# Tuning a nanobody against a bacterial glutaredoxin

The target was glutaredoxin from Paeniglutamicibacter gangotriensis, and the binder was a 117-residue nanobody. Every structure and binding effect described here was computed rather than measured.

Target sequence: MQSPKEITLLVRPGCHLCSAAKKTVDEVTNRLGLTWESVDIDHDPGLLAQHSDEVPVLLVDGKVRDFWVIDPERLETLLTS

Starting nanobody: QVQLQESGGGLVEAGGSLRLSCLGSGLAVIFEKIGWFRQAPGKEREFVASIYLDSGFTNYADSVKGRFTISRDNAKNTVYLQMSSLKPEDTAVYYCAGLDDDDNMVWGQGTQVTVSS

This is the structural model for those sequences.
Amino acid sequence: MQSPKEITLLVRPGCHLCSAAKKTVDEVTNRLGLTWESVDIDHDPGLLAQHSDEVPVLLVDGKVRDFWVIDPERLETLLTS
Amino acid sequence: QVQLQESGGGLVEAGGSLRLSCLGSGLAVIFEKIGWFRQAPGKEREFVASIYLDSGFTNYADSVKGRFTISRDNAKNTVYLQMSSLKPEDTAVYYCAGLDDDDNMVWGQGTQVTVSS
């Protein structure tokens, strides 16, 4: 029995690295047939307090697995294991 | 709480080279990835390079590709930034950073790099 992984990218407006991270996550997840969501932390005081100076942050099943620049091969390995 | 400390900054002529070091007690055990950032006066902090400490995979900002090399020596708990072909535009305070094992961002104090024309 397998459940879909929960894939979230935490982002902020004005985040220079966030566009590239979105592109990488989208490309890898599309290849694997997985869905993902982006969350703008400016609208969530708890996430903003926790992550404001480290975006973009990749969460998989609620756990931080990568940040800043996301390597597509590492991400694919993470999502297929 | 682990602390990161940068060193190796200074004044250098355009075209020159510098090597920055990022040292932290237990760095190779605590962090999965260390990055270098820089901030010039009046500008936002920008990403320069990062390295995954287990695999050694690296990433670079386009502005530094081919000129800067990030590396690690896990036995010495040190990450290096070798900067070559330096330009006045590289003038900035350079910081190293990473997420610790509690997912808290740790920043160093910064080291000044000044590139004269």
């Amino acid at each position: 029995m397998q459940s879909p992984k929960e894939i979230t990218l935490l982002v902020r407006p004005g985040c220079h690295l966030c566009s590239a991270a979105k592109k990488t996550v989208d490309e890898v997840t599309n290849r694997l047939g997985l869905t993902w969501e982006s969350v703008d932390i400016d609208h969530d005081p708890g996430l903003l307090a926790q992550h404001s100076d480290e975006v973009p942050v990749l969460l998989v099943d609620g756990k931080v697995r990568d940040f800043w620049v996301i390597d597509p091969e590492r991400l694919e390995t993470l999502l297929t294991s | 709480q682990v602390q990161l400390q940068e060193s190796g900054g200074g004044l250098v002529e355009a075209g020159g080279s510098l090597r920055l070091s990022c040292l932290g007690s237990g760095l190779a055990v605590i962090f999965e990835k260390i990055g270098w950032f820089r901030q010039a006066p009046g500008k936002e902090r920008e990403f320069v390079a990062s390295i995954y400490l287990d695999s050694g995979f690296t990433n670079y900002a386009d502005s530094v590709k081919g000129r800067f090399t990030i590396s690690r020596d896990n036995a010495k708990n040190t990450v290096y930034l070798q900067m070559s072909s330096l330009k006045p535009e590289d003038t900035a305070v350079y910081y190293c950073a990473g997420l610790d094992d509690d997912d808290n961002m740790v920043w160093g104090q910064g080291t000044q790099v000044t590139v004269s024309s």

Residues are numbered sequentially along each chain, not by an antibody scheme. The starting nanobody sat against a target strand and the loop after it. In CDR1, Glu32 and Lys33 formed salt bridges with the target's Arg74 and Asp66, respectively, and Tyr52 in CDR2 touched both. Framework residues Phe37 and Phe47, together with CDR3, covered a hydrophobic patch that included the target's Phe67, Trp68 and Val69.

Each variant carried changes to the nanobody and was compared with the parent, the best design up to that point.

## 1. Positions 33 and 103

Changing lysine 33 to histidine and aspartate 103 to glutamate was predicted to destabilize the complex. Lys33 had bridged to the target's Asp66, packed on Phe67 and hydrogen-bonded to the backbone of Phe67 and Val69. The shorter, largely neutral histidine managed only a hydrogen bond to Asp66, a plausible source of the loss. In CDR3, residue 103 traded the target's Val64 for Lys63.

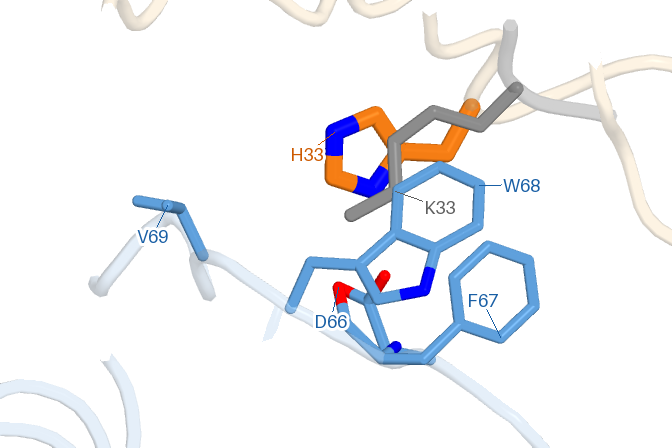
Lysine 33 to histidine beside Asp66, Phe67, Trp68 and Val69, with the old side chain gray, the new one orange and target residues blue. The close-ups each come from a single predicted structure, whose polar contacts are dashed; the text goes by what most predictions agree on, which may be fewer bonds.

## 2. Positions 57 and 103

With phenylalanine 57 changed to lysine and aspartate 103 to glutamate, the modelled interface improved. Phe57 in CDR2 had only grazed the target's Asp71, whereas lysine packed against it and offered a complementary charge. Glu103 reached the target's Lys63 as well as Val64, and the pose shifted. The new salt bridge may have helped, but neither change was tested alone. This variant became the parent.

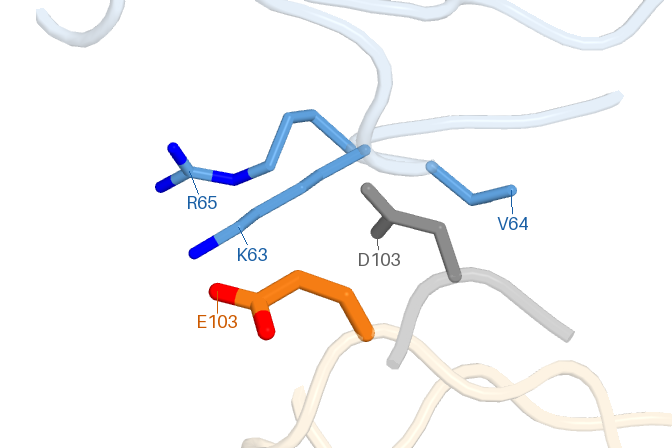
Aspartate 103 to glutamate near target Lys63, Val64 and Arg65, with the old binder laid onto the new pose.

## 3. Positions 52 and 98

A variant changing tyrosine 52 to valine and glycine 98 to alanine was predicted to bind far worse. Tyr52 had packed on the target's Asp66, Asp71 and Arg74 while hydrogen-bonding to Asp66 and the backbone of Val69 and Asp71. Valine, probably too short, kept no lasting contact. Neither did Ala98 in CDR3, where glycine had brushed the target's Phe67.

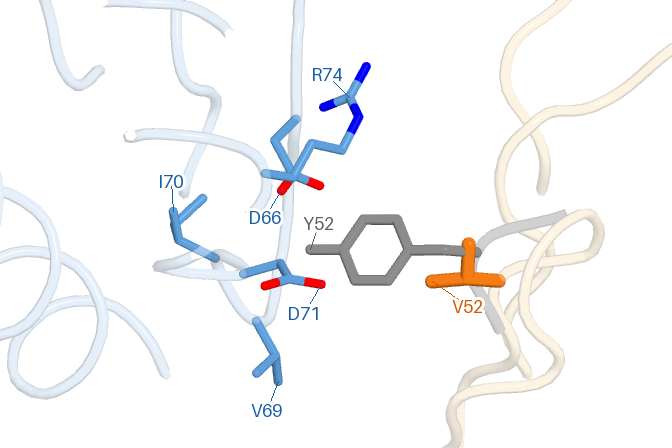
Tyrosine 52 to valine, with target Asp66, Val69, Ile70, Asp71 and Arg74.

## 4. Positions 35 and 52

Changing glycine 35 to methionine and tyrosine 52 to phenylalanine was expected to reduce affinity. Met35 in CDR1 packed on the target's Phe67 and Trp68, which glycine had scarcely reached. Phe52 still lay against the target's Asp71 and Arg74 but, lacking a hydroxyl, made no hydrogen bonds. Lost polar contacts, crowding at position 35 or both could have been responsible.

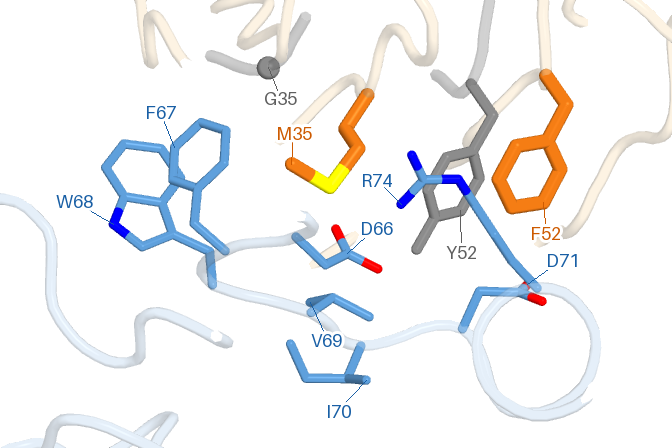
Tyrosine 52 to phenylalanine and glycine 35 to methionine, with target Asp66 through Asp71 and Arg74.

## 5. Positions 33 and 52

When lysine 33 was changed to arginine and tyrosine 52 to histidine, the modelled interface deteriorated sharply. Arg33 preserved lysine's contacts and added packing on the target's Trp68 and Val69. His52 retained only the contact with the target's Arg74, and the pose shifted. The loss of tyrosine's hydrogen bonds was the likelier cause, although the bulkier arginine could also have contributed.

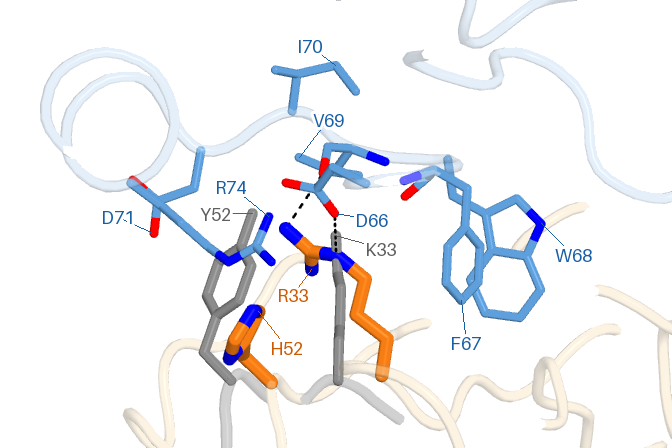
Lysine 33 to arginine and tyrosine 52 to histidine, with target Asp66 through Asp71 and Arg74.

## 6. Positions 52 and 103

The combination of tyrosine 52 to threonine and glutamate 103 to lysine scored far below the parent. Thr52 made no persistent contact, suggesting that a hydroxyl was of little use without the ring to carry it to the target. Lys103 stayed on the target's Val64 but left Lys63.

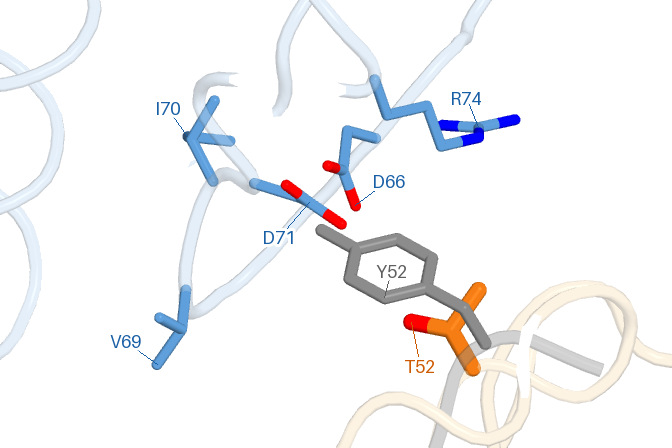
Tyrosine 52 to threonine, with target Asp66, Val69, Ile70, Asp71 and Arg74.

## 7. Position 103

Changing glutamate 103 to arginine left predicted affinity about the same. Glutamate had packed on the target's Lys63 and Val64, while arginine packed on Lys63 and Arg65, close to the latter's like charge. Tolerance of this reversal suggested that charge mattered little here in this parent, which stayed in place.

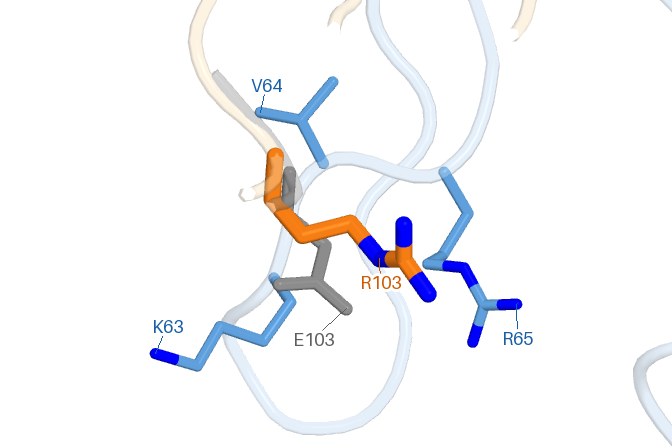
Glutamate 103 to arginine near target Lys63, Val64 and Arg65.

## 8. Positions 32 and 53

With glutamate 32 changed to aspartate and leucine 53 to alanine, the nanobody was predicted to bind worse. The shorter Asp32 hardly reached the target's Arg74, losing the salt bridge. Neither leucine nor alanine at CDR2 position 53 held a contact with the target, though the change might have affected the loop's shape. The two effects could not be separated.

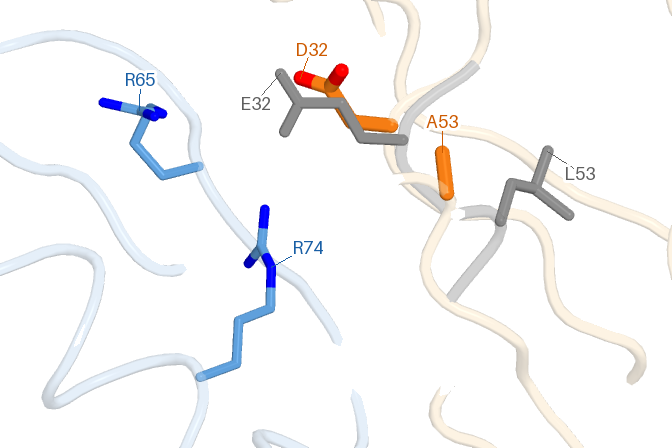
Glutamate 32 to aspartate and leucine 53 to alanine, with target Arg65 and Arg74.

## 9. Positions 35 and 52

Changing glycine 35 to alanine and tyrosine 52 to arginine was predicted to destabilize the complex severely. Ala35 added packing on the target's Trp68. Arg52 gave up tyrosine's hydrogen bonds and touched only the target's Arg74, where the neighboring positive charges probably repelled each other.

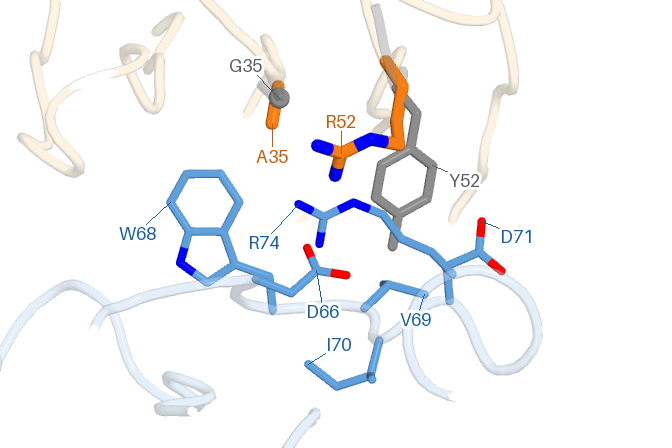
Tyrosine 52 to arginine and glycine 35 to alanine, with target Asp66, Trp68 through Asp71 and Arg74.

## 10. Position 35

On its own, glycine 35 to tryptophan scored far below the parent. The complex could not be modelled with confidence, so no new contacts could be assigned. Glycine had sat just within reach of the target's Phe67 and Trp68, and there was probably no room for so large a side chain.

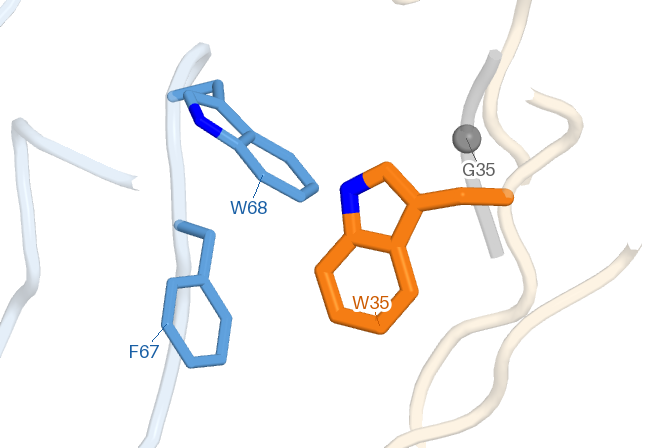
Glycine 35 to tryptophan beside target Phe67 and Trp68.

## 11. Position 31

Changing phenylalanine 31 to isoleucine was expected to enhance affinity. Phe31 in CDR1 had found no regular partner, but the compact, branched isoleucine packed on the target's Val64. The pose shifted, bringing the nanobody's Glu32 against the target's Phe67 and into a salt bridge with Arg65. These gains apparently outweighed packing lost by the nanobody's Arg45 and Leu99, and the variant became the parent.

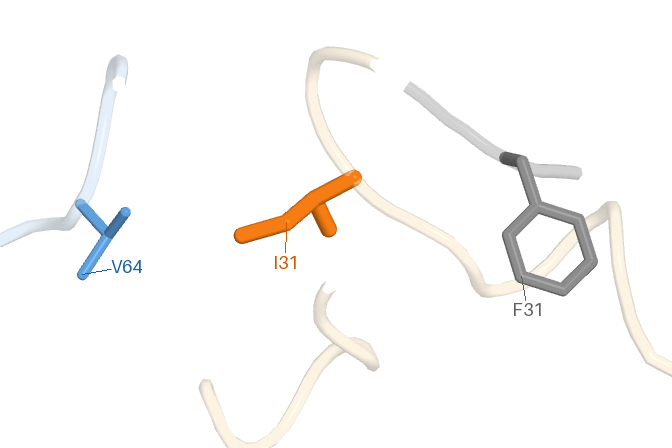
Phenylalanine 31 to isoleucine near target Val64, with the old binder laid onto the new pose.

## 12. Positions 55 and 99

A variant changing serine 55 to aspartate and leucine 99 to isoleucine was predicted to bind better. Ser55 in CDR2 had lacked a partner, whereas aspartate formed a salt bridge with the target's Arg74. Ile99 in CDR3 packed on the target's Glu54 and Phe67, as leucine had, and the nanobody's Ile31 now reached Phe67 too. Charge pairing, a closer fit or both may have helped, and both changes passed into the new parent.

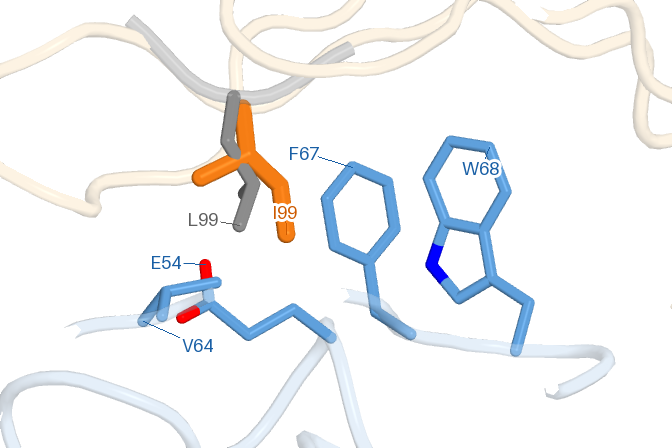
Leucine 99 to isoleucine, with target Glu54, Val64, Phe67 and Trp68.

## 13. Positions 59 and 103

Changing asparagine 59 to isoleucine and glutamate 103 to arginine made the modelled interface deteriorate greatly. Ile59 in CDR2 packed on the target's Val69, like asparagine. Glu103 had by now acquired a hydrogen bond to the target's Val64 backbone, which arginine lost as it settled beside Lys63 and the like-charged Arg65. The pose also shifted. Since Arg103 had been tolerated earlier, the cause could have been Ile59 or the different parent.

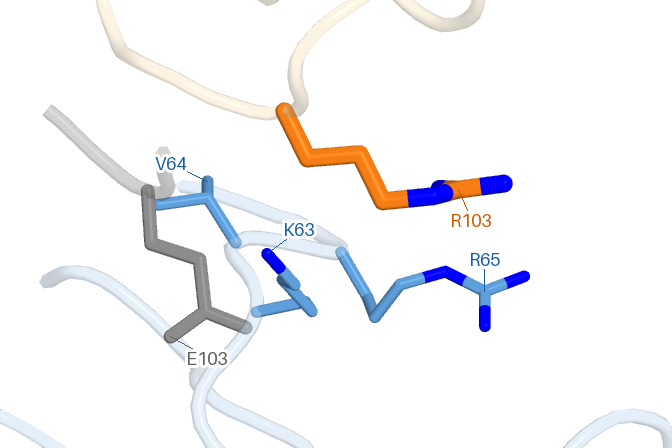
Glutamate 103 to arginine near target Lys63, Val64 and Arg65, with the old binder laid onto the new pose.

## 14. Position 32

The change of glutamate 32 to serine scored about level with the parent, which was kept. Serine still touched the target's Phe67 but lost the packing on Arg65 and the salt bridge to Arg74. That bridge seemed dispensable here, perhaps because the nanobody's Asp55 now also paired with Arg74.

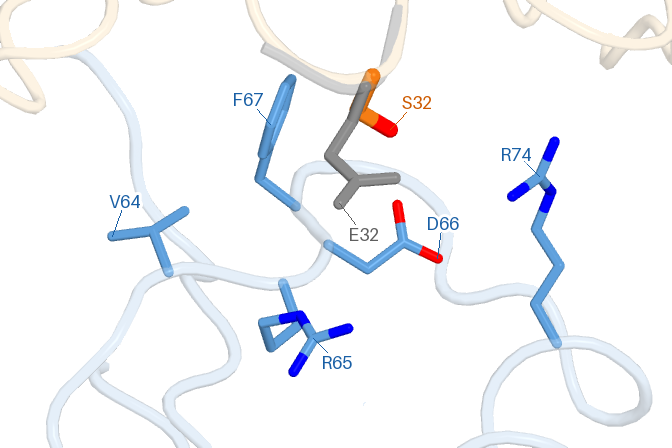
Glutamate 32 to serine, with target Val64 through Phe67 and Arg74.

## 15. Positions 97 and 99

Changing alanine 97 to threonine and isoleucine 99 to threonine was expected to reduce affinity substantially. Thr97 still packed on the target's Trp68, while Thr99 kept Phe67 but lost Glu54. Backbone hydrogen bonds from the nanobody's Asp102 and Met105 to the target's Gln50 and Glu54 also disappeared. Polar side chains beside the aromatic patch may have unsettled CDR3.

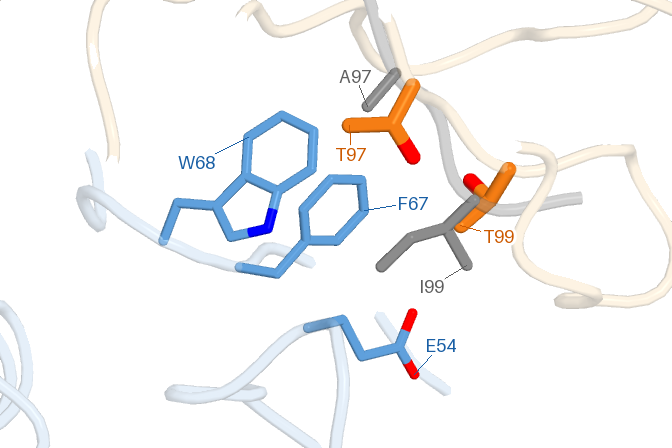
Isoleucine 99 to threonine and alanine 97 to threonine, with target Glu54, Phe67 and Trp68.

## 16. Positions 55 and 99

Together, aspartate 55 to glutamate and isoleucine 99 to arginine were predicted to destabilize the complex. Glu55 kept the bridge to the target's Arg74, and Arg99 formed one with Glu54 while packing on Val64 and Phe67. However, the same CDR3 backbone hydrogen bonds vanished, and the nanobody's Ile31 left the target's Phe67. An extra salt bridge did not guarantee a better design.

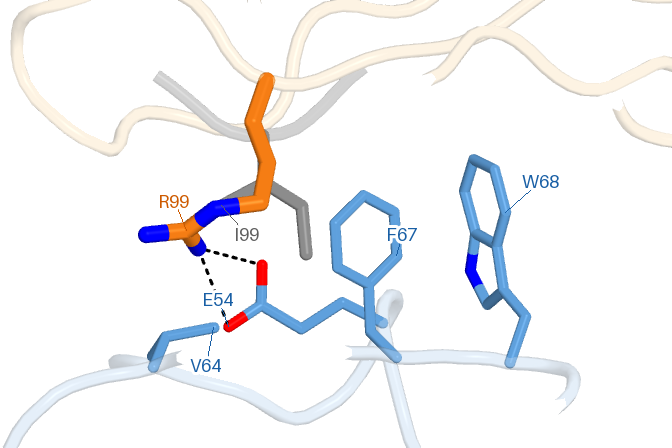
Isoleucine 99 to arginine, with target Glu54, Val64, Phe67 and Trp68.

## 17. Positions 35 and 57

With glycine 35 changed to valine and lysine 57 to glutamine, the nanobody was predicted to bind much worse. Lys57 had bridged to the target's Asp71 and Glu73, but neutral glutamine only hydrogen-bonded to Asp71. Val35 pressed against the target's Phe67 and Trp68, while the nanobody's Ile31 and Lys33 lost packing on them. Lost charge pairing and crowding were both plausible causes.

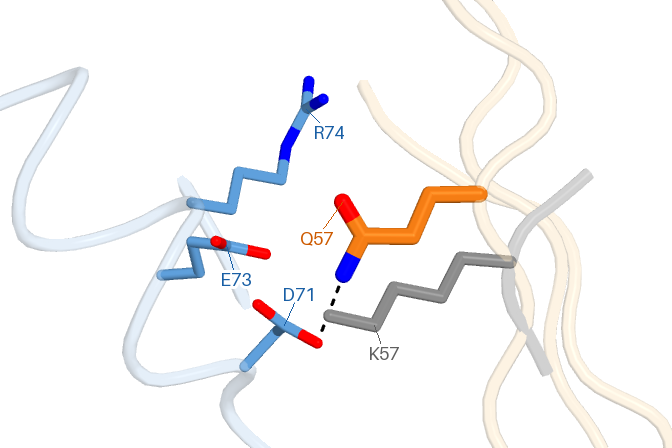
Lysine 57 to glutamine, with target Asp71, Glu73 and Arg74.

## 18. Positions 32 and 99

Changing glutamate 32 to aspartate and isoleucine 99 to proline gave a variant that scored below the parent. Asp32 lost glutamate's hold on the target's Arg65, Phe67 and Arg74. Pro99 kept the target's Phe67 but not Glu54, and the nanobody's Asp102 lost its backbone bond to the target's Gln50. As serine had been tolerated at 32, proline's constraint on CDR3 was a reasonable suspect, though aspartate could also have contributed.

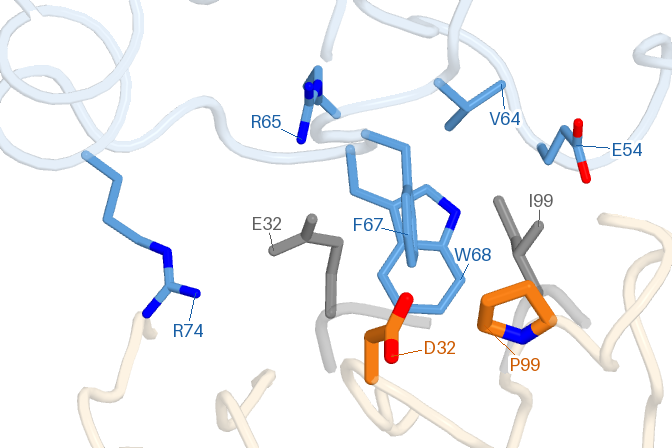
Isoleucine 99 to proline and glutamate 32 to aspartate, with target Glu54, Val64, Arg65, Phe67, Trp68 and Arg74.

## 19. Position 55

By itself, aspartate 55 to glutamate was expected to reduce affinity. Both acids bridged to the target's Arg74, so that contact did not explain the difference. The nanobody's Ile31 again lost the target's Phe67, hinting that the longer side chain altered the fit. This change might therefore also account for the decline in variant 16.

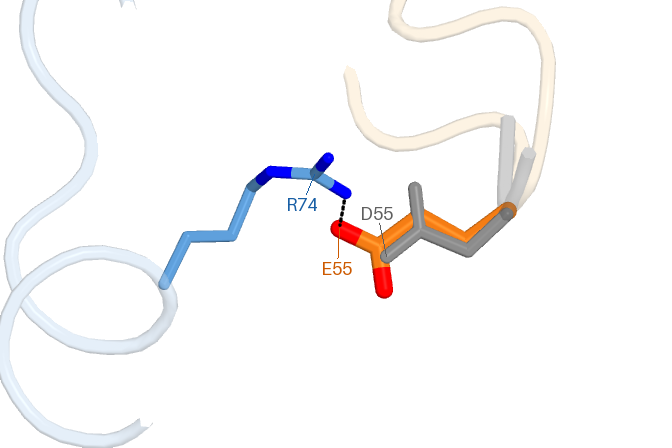
Aspartate 55 to glutamate beside target Arg74.

## The resulting design

Variant 12 was the best overall, with a confidently modelled interface and far better predicted binding than the start. It carried phenylalanine 31 to isoleucine, serine 55 to aspartate, phenylalanine 57 to lysine, leucine 99 to isoleucine and aspartate 103 to glutamate.

Final nanobody: QVQLQESGGGLVEAGGSLRLSCLGSGLAVIIEKIGWFRQAPGKEREFVASIYLDDGKTNYADSVKGRFTISRDNAKNTVYLQMSSLKPEDTAVYYCAGIDDDENMVWGQGTQVTVSS

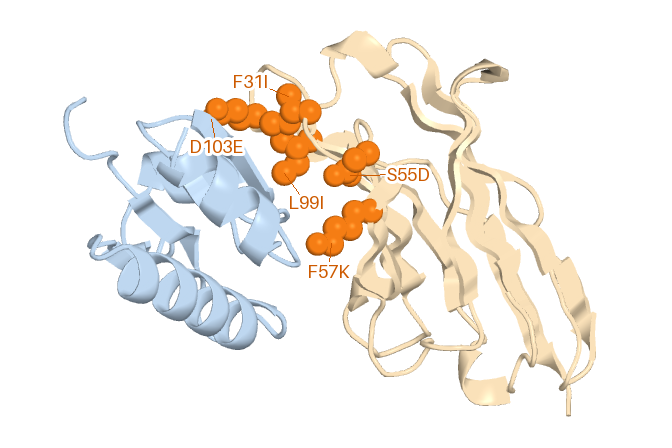
The whole final complex, with the target pale blue, the binder pale orange and side chains that differ from the start as orange spheres.

## What this target wants

The predictions favored a hydrophobic center bordered by matched charges. The nanobody's Phe37, Phe47, Ala97 and Met105 covered the target's Trp68, and isoleucines at 31 and 99 packed on Phe67. Around them, the best design had Lys33 for the target's Asp66 and nearby backbone, Lys57 for Asp71 and Glu73, and aspartates at nanobody positions 54 and 55 for Arg74. At 55, aspartate was preferred to the longer glutamate.

Tyrosine at 52 supplied both a ring and a hydroxyl, and glycine at 35 appeared to leave room for the target's aromatic side chains. Every variant replacing either fared worse, although most carried a second change. Positions 32 and 103 were more forgiving, accepting serine and arginine, respectively, in particular parents.

The predictions argued against bulk at 35, short or positive side chains at 52, and giving up the positive charge at 33 or 57. With the caveat that the changes came in pairs, they also disfavored aspartate at 32 and polar residues or proline at 99.